Minibinder variants against sarcosine oxidase subunit gamma

The target was sarcosine oxidase subunit gamma, represented by this sequence: MEGASVAEFSWASRSPLEQALVTGVHGARGVEAGILLTEIRNFDLIQVMARRGKGAELAKAAKARFGMAAPDTPKAVQTKDATLIWSGPDQFLVLSKDGKYAMNTLAPAFSGLASLSDQSHARALISISGAKVRTMLAKLLSLDLHPAVFQVGAAAATSIDHTSVTLWRGADQTDGRAVFNLLVFATFAESLWHTTLDAGAEYGIDIRYSEELA

The starting design was a 94-residue minibinder: GEVRHRIYFAVTQQGEYGQKMLGLELVEHDDGSLTLYSRNPEDLEEMLRAYLDEDDDDAIDLDAALDRAAALDEESRRVVRRLRRALEELRRRR

Computed backbone of the complex, before any changes:
């Protein structure tokens, strides 16, 4: 019953996946792992939400700022310096690096037009690729991921095992293989990670992390 | 194993330019120590500094988040209470 009442308290940095993410090849494997999973650990992520009645004005300001129209349907738009991902009616996410489109940059640009939420440290970002990526994701998602249907730049607000995720297909790798990206709230990242590992284990999974967006 | 209890929660703060959300993980280790983790320690340190100084709206945001975490179950309530005591002790040392 009675024990030491002194509790050391500290705080430290780690990704929401630090404990769950073990680099290397896991599960069944042949000559090459069928799945590549990469956690991206450092990025800027800003949610931009149009204020009431300001949707058209925000769209104009966003096009001026990014050089391309922000998505108003389930798409991810790749600019030179950012990925703009649809996140619902009149709202989108801005994914970038090195402070290019951080809060202090976007807030003046959208003043009066949008509410902004800095999600950089509230989300986990996972990149998924490999020869078996669609086969694995078919176990987890109800979306049709056929290349003719889910093209580069397609996005979805969906779920995996009851956890809300934002999914999009980024640019293909140089060998032509598809790359899918998942955003999930940090509080659910470990659960999602384990679900993904279980789904991909039969194909072999090469697990990595990156400190920055490519 | 090495963890007695773990709580994932988030704090939403009002900042100079808008909202900022921090995803946090509170861990009670087997040795009885507590650690609060975040991906980016600079924002975590800023939040804690404001909380310890009792002169910033960030202190209120953390209290609200801890109330929600404590409501998850009895073990979470116990661990959150431990964290609050530790933060109060740190405040007294300043």
């Amino acid at each position: 019953m009675e024990g030491a009442s002194v509790a050391e308290f500290s705080w430290a940095s780690r990704s929401p996946l630090e404990q769950a993410l073990v680099t290397g090849v896991h599960g069944a494997r042949g000559v090459e792992a069928g799945i590549l999973l990469t956690e991206i650990r450092n990025f800027d992520l800003i949610q931009v939400m149009a204020r009431r009645g300001k949707g058209a004005e925000l769209a104009k300001a966003a096009k001026a700022r990014f050089g391309m129209a922000a998505p108003d349907t389930p798409k991810a738009v790749q600019t030179k310096d950012a990925t703009l991902i649809w996140s619902g009616p009149d709202q989108f996410l801005v994914l970038s690096k090195d402070g290019k489109y951080a809060m202090n940059t976007l807030a003046p640009a959208f003043s009066g037009l949008a509410s902004l939420s800095d999600q950089s440290h509230a989300r986990a970002l996972i990149s998924i690729s490999g020869a078996k990526v669609r086969t694995m994701l078919a176990k987890l998602l109800s979306l049709d991921l056929h290349p003719a249907v889910f093209q580069v730049g397609a996005a979805a607000a969906t779920s995996i095992d009851h956890t809300s995720v934002t999914l999009w297909r980024g640019a293909d790798q140089t060998d032509g293989r598809a790359v899918f990206n998942l955003l999930v709230f940090a509080t659910f990242a470990e659960s999602l990670w384990h679900t993904t590992l279980d789904a991909g284990a039969e194909y072999g999974i090469d697990i990595r992390y990156s400190e920055e967006l490519a | 194993g090495e963890v007695r209890h773990r709580i994932y929660f988030a704090v939403t703060q009002q900042g100079e330019y808008g909202q900022k959300m921090l995803g946090l993980e509170l861990v009670e280790h087997d040795d009885g120590s507590l650690t609060l983790y975040s991906r980016n320690p600079e924002d975590l340190e800023e939040m804690l500094r404001a909380y310890l100084d009792e002169d910033d709206d960030d202190a209120i945001d953390l209290d609200a988040a801890l109330d929600r975490a404590a409501a998850l179950d009895e073990e979470s309530r116990r661990v959150v209470r431990r964290l609050r005591r530790a933060l109060e002790e740190l405040r007294r040392r300043r």

All structures and binding outcomes were predictions, and none came from measurement.

The first variant changed Tyr17 to Pro in a binder loop and left predicted binding about the same. Tyrosine had rested against Met103, Asn104 and Ala107 of a target helix. Proline still reached Met103 and Ala107, which suggested that neither the aromatic ring nor the Asn104 contact was essential. The starting design remained the parent sequence, the best design so far and the basis for further mutations.

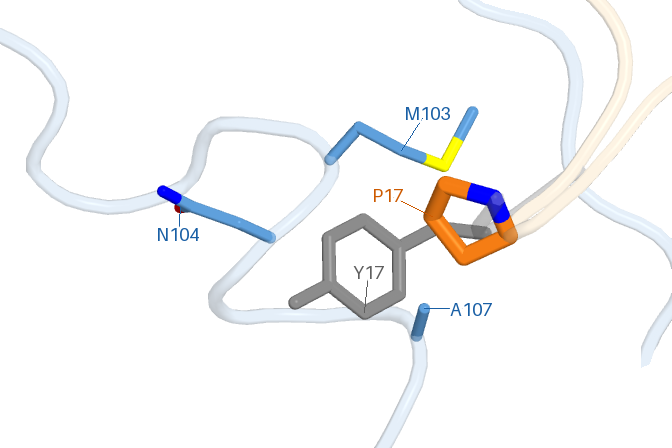
Binder Tyr17 to Pro beside target Met103, Asn104 and Ala107, with the old side chain gray, the new one orange and target residues blue. The close-ups each come from a single predicted structure, whose polar contacts are dashed; only those that persist from model to model count as bonds in the text.

Mutating the same Tyr17 to Phe also made little difference to the calculation, and the change was not kept. Phenylalanine covered the same target residues as tyrosine, so the hydroxyl group appeared dispensable.

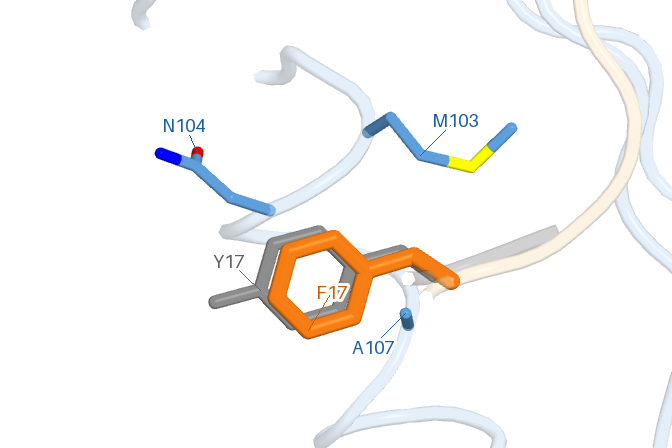
Binder Tyr17 to Phe, with target Met103, Asn104 and Ala107.

Leu36 to Tyr, in the binder's third strand, gave a far poorer predicted binder and was dropped. Leucine had packed against target Phe9 while its backbone hydrogen-bonded to target Ser10 and Ala12. Tyrosine preserved these interactions and also reached target Trp11. However, binder Leu87 lost contact with Phe9, and binder Arg39 exchanged a hydrogen bond to the target Ser120 backbone for a salt bridge with target Glu39. The larger ring may have disturbed the fit around Phe9.

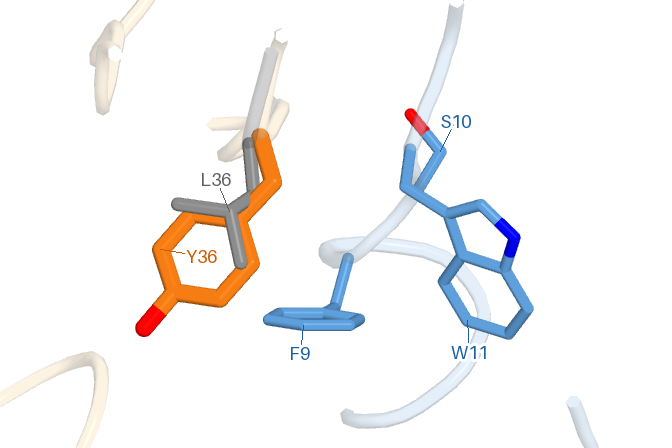
Binder Leu36 to Tyr, with target Phe9, Ser10 and Trp11.

With Asp43 to Asn, in the binder's first helix, the modelled interface neither improved nor deteriorated appreciably. Aspartate had hydrogen-bonded to target His121, which the neutral amide only grazed, and binder Glu45 stopped packing against target Trp11. Neither loss seemed costly, and the parent sequence stayed as it was.

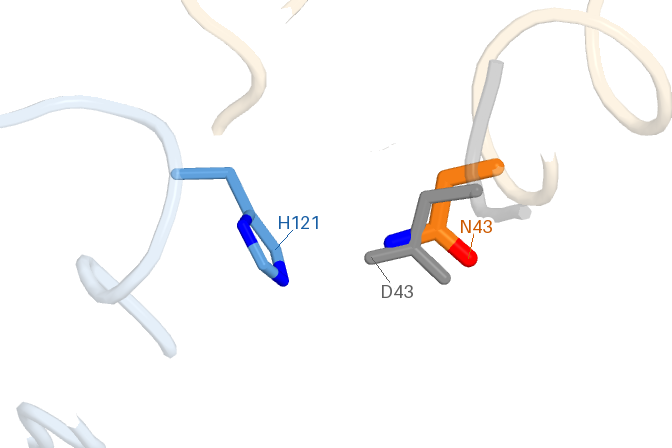
Binder Asp43 to Asn, with target His121.

The binder mutation Leu36 to Thr was disfavored by the calculation and was set aside. Threonine kept the backbone pairing with target Ser10 and Ala12 and still touched Phe9, while binder Arg39 switched partners as it had with Tyr36. A small polar side chain probably covered Phe9 less well. Together, the two substitutions suggested a site suited to leucine's intermediate size and nonpolar surface.

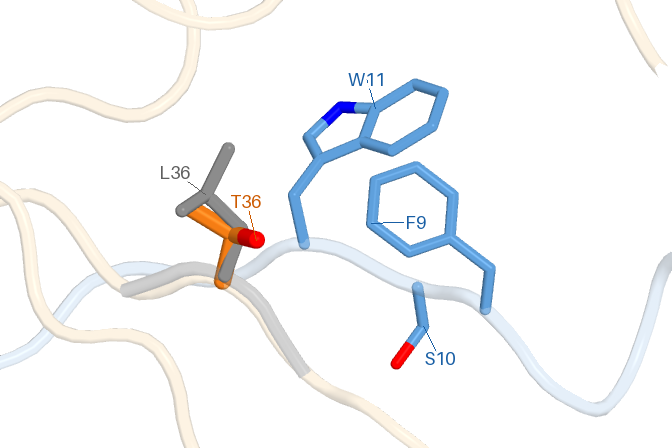
Binder Leu36 to Thr, with target Phe9, Ser10 and Trp11.

A variant carrying Leu34 to His, on the same binder strand, was predicted to bind more weakly, so leucine stayed. Backbone hydrogen bonds to target Glu8 and Ser10 survived, but leucine's packing against target Phe9 did not. The polar imidazole was probably a poorer neighbor for that hydrophobic ring.

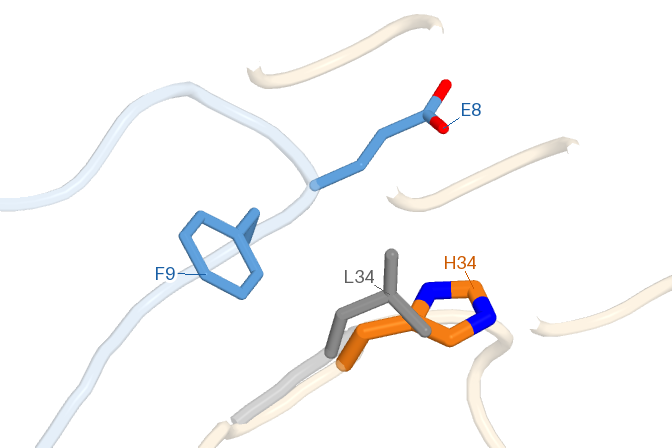
Binder Leu34 to His, with target Glu8 and Phe9.

The modelled interface deteriorated sharply on changing Tyr37 to Val, also in the binder's third strand, and the variant was discarded. Tyrosine had lain against target Ala12 and Arg14, a surface that valine may have been too short to cover. This reading was tentative, since the variant could not be placed reliably on the target.

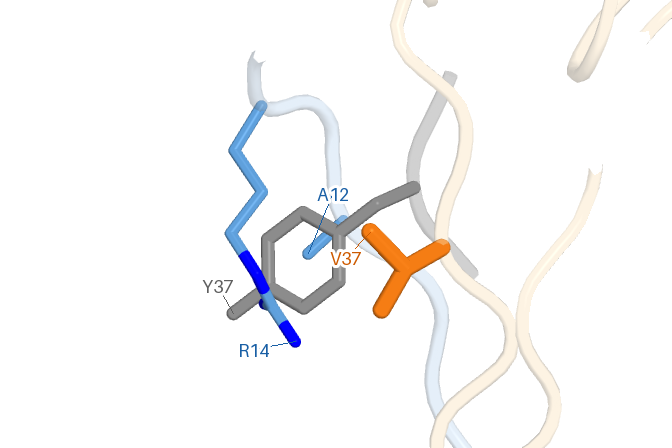
Binder Tyr37 to Val, with target Ala12 and Arg14.

Gly18 to Ile, in the binder's second strand, was strongly disfavored by the calculation and was not retained. Glycine had only brushed target Met103 and Leu116, and the variant had no dependable binding geometry. A bulky, branched side chain might have obstructed the adjacent backbone pairing of binder Gln19 with target Leu116 and Asp118, or the binder may have needed glycine's flexibility.

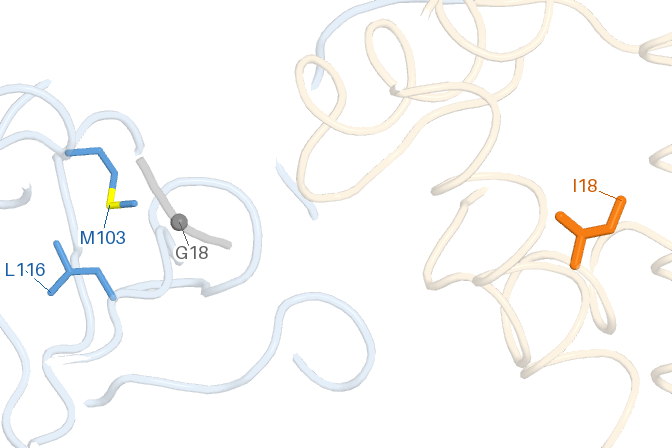
Binder Gly18 to Ile, laid onto the pose of the parent sequence, with target Met103 and Leu116.

Changing Pro41 to Lys, at the start of the binder's first helix, produced a better predicted binder, which became the parent sequence. Lysine packed against target Ser13, as proline had. In the adjoining binder loop, Arg39 gained packing against target His121 but lost a backbone hydrogen bond to Ser13, and Asn40 lost its hydrogen bond to His121. These contacts did not clearly explain the gain, although removing the rigid proline may have let the loop settle differently.

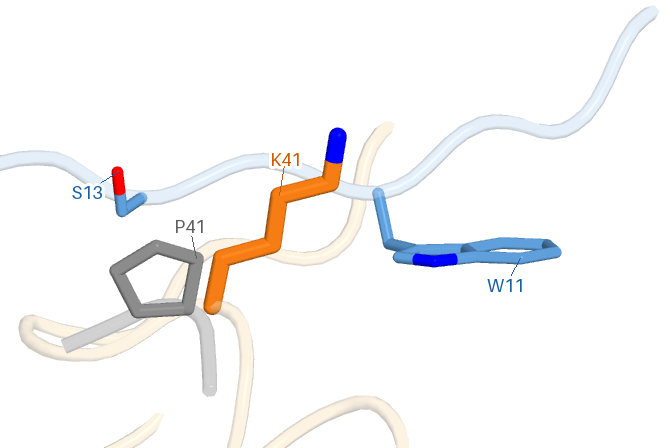
Binder Pro41 to Lys, with target Trp11 and Ser13.

On this Lys41 background, Glu45 to Met in the same binder helix was computed to be unfavorable and was rejected. In the parent sequence, glutamate both packed against and hydrogen-bonded to target Trp11, whereas methionine merely skimmed target Met1, Glu2 and Trp11. Binder Arg39 also traded its His121 packing for a hydrogen bond to the target Arg41 backbone, and binder Leu90 reached target Val6. Losing a good acceptor for the tryptophan's indole NH was a plausible cause.

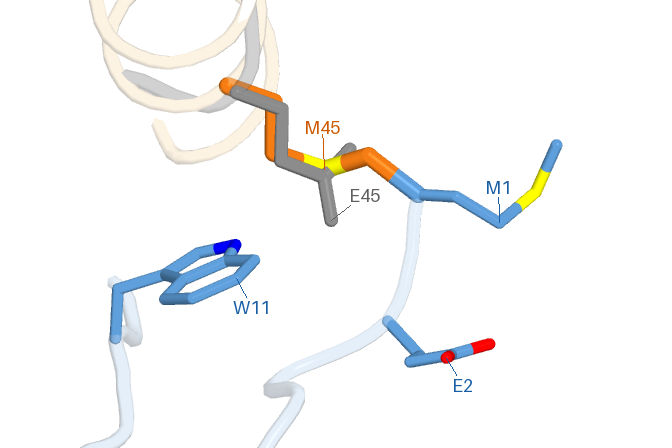
Binder Glu45 to Met, with target Met1, Glu2 and Trp11.

Ser33 to Asp, in the binder's third strand, was computed to be roughly neutral and was not adopted. Aspartate retained serine's packing against target Glu8 and added a hydrogen bond to its backbone, but also brought negative charges close together. The new bond and the repulsion may have offset each other.

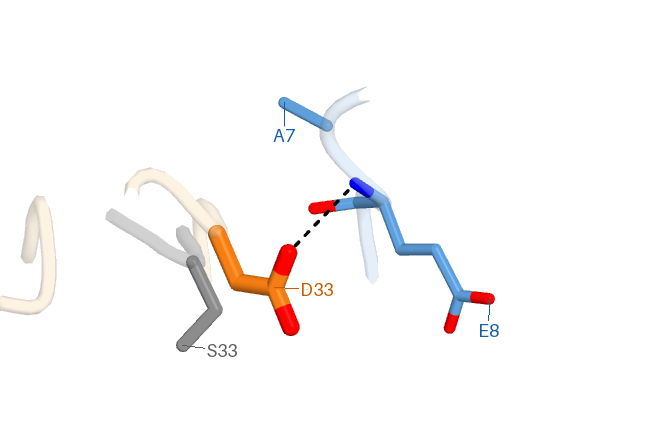
Binder Ser33 to Asp, with target Ala7 and Glu8.

Predicted binding held steady when binder Tyr17 was mutated to Trp, and the parent sequence kept tyrosine. The larger ring met the same target Met103, Asn104 and Ala107. As with proline and phenylalanine, this patch seemed to tolerate a different shape without rewarding it.

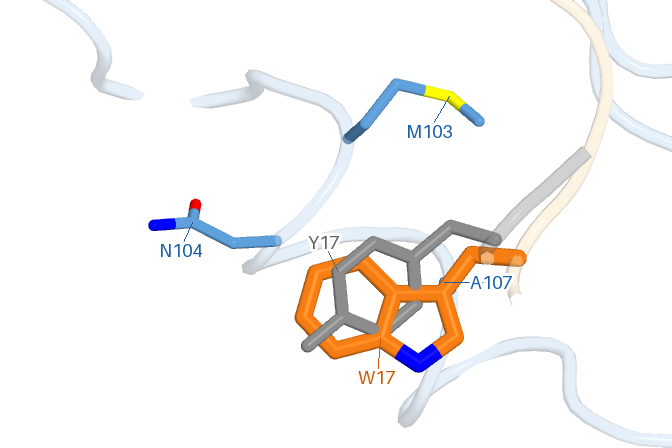
Binder Tyr17 to Trp, with target Met103, Asn104 and Ala107.

The binder with Glu45 changed to Arg was predicted to bind more weakly and was not pursued. Arginine made only glancing contact with target Trp11, losing glutamate's packing and hydrogen bond. Like methionine, it offered no good side-chain acceptor, which supported the idea that this bond mattered.

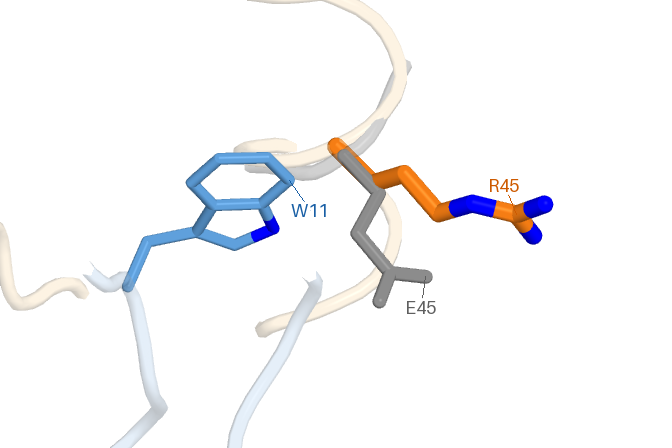
Binder Glu45 to Arg, with target Trp11.

The calculation neither favored nor disfavored Arg85 to Val in the binder's third helix, so arginine remained. Neither residue made a persistent contact with the target. Elsewhere, a hydrogen bond between binder Arg6 and target Gln19 disappeared at no evident cost.

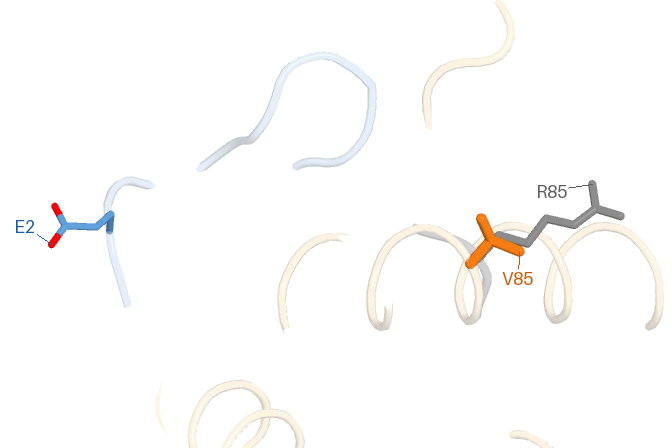
Binder Arg85 to Val, with target Glu2.

With Tyr8 to Trp in its first strand, the binder was predicted to bind more tightly, and the mutation was kept. Tyrosine had packed against target Thr187 and hydrogen-bonded to target Glu190, both in a helix, and tryptophan retained only the packing. Binder Arg39 gained a hydrogen bond to the target Arg41 backbone, while binder Arg6 lost its bond to target Gln19. The broader indole may have covered Thr187 better, though the contacts alone did not establish this.

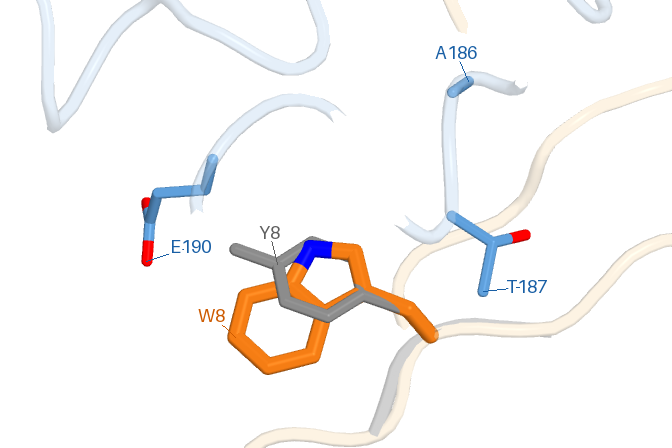
Binder Tyr8 to Trp, with target Ala186, Thr187 and Glu190.

The best design combined Pro41 to Lys with Tyr8 to Trp and was a far better predicted binder than the starting design, with a confidently modelled interface. Its sequence was: GEVRHRIWFAVTQQGEYGQKMLGLELVEHDDGSLTLYSRNKEDLEEMLRAYLDEDDDDAIDLDAALDRAAALDEESRRVVRRLRRALEELRRRR

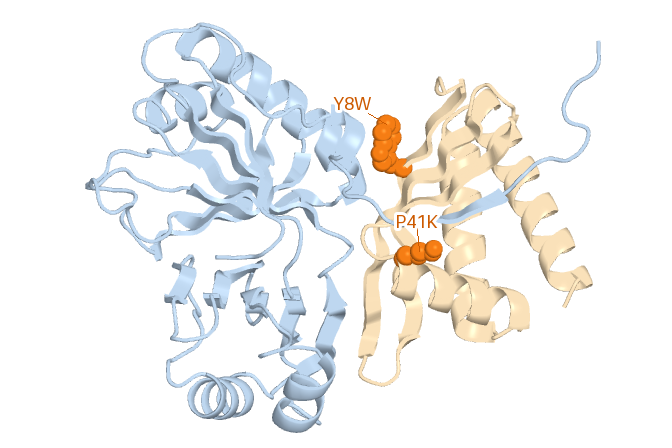
The final complex, with the target pale blue, the binder pale orange and the mutated binder side chains Trp8 and Lys41 as orange spheres.

Overall, the predictions favored a binder that paired its strands with the target backbone. Binder Leu34, Leu36 and Ser38 ran along target Glu8 to Arg14, while binder Gln19, Met21 and Gly23 followed target Leu116 to His121. Target Phe9 was enclosed by binder Leu36, Leu83, Ala86, Leu87 and Leu90, and target Trp11 lay against binder Leu44, Glu45, Leu48 and Leu90. Salt bridges from binder Arg6 to target Glu190 and binder Glu25 to target Arg14 were present but untested.

On the binder, the calculation preferred medium-sized, nonpolar leucine at 34 and 36, aromatic tyrosine at 37, glycine at 18, hydrogen-bond-accepting glutamate at 45, a broad tryptophan ring at 8 and lysine over proline at 41. Positions 17, 33, 43 and 85 tolerated the substitutions tried. The predictions argued against bulk at 18, polar or oversized residues facing target Phe9, a short side chain at 37 and removal of the acceptor beside target Trp11.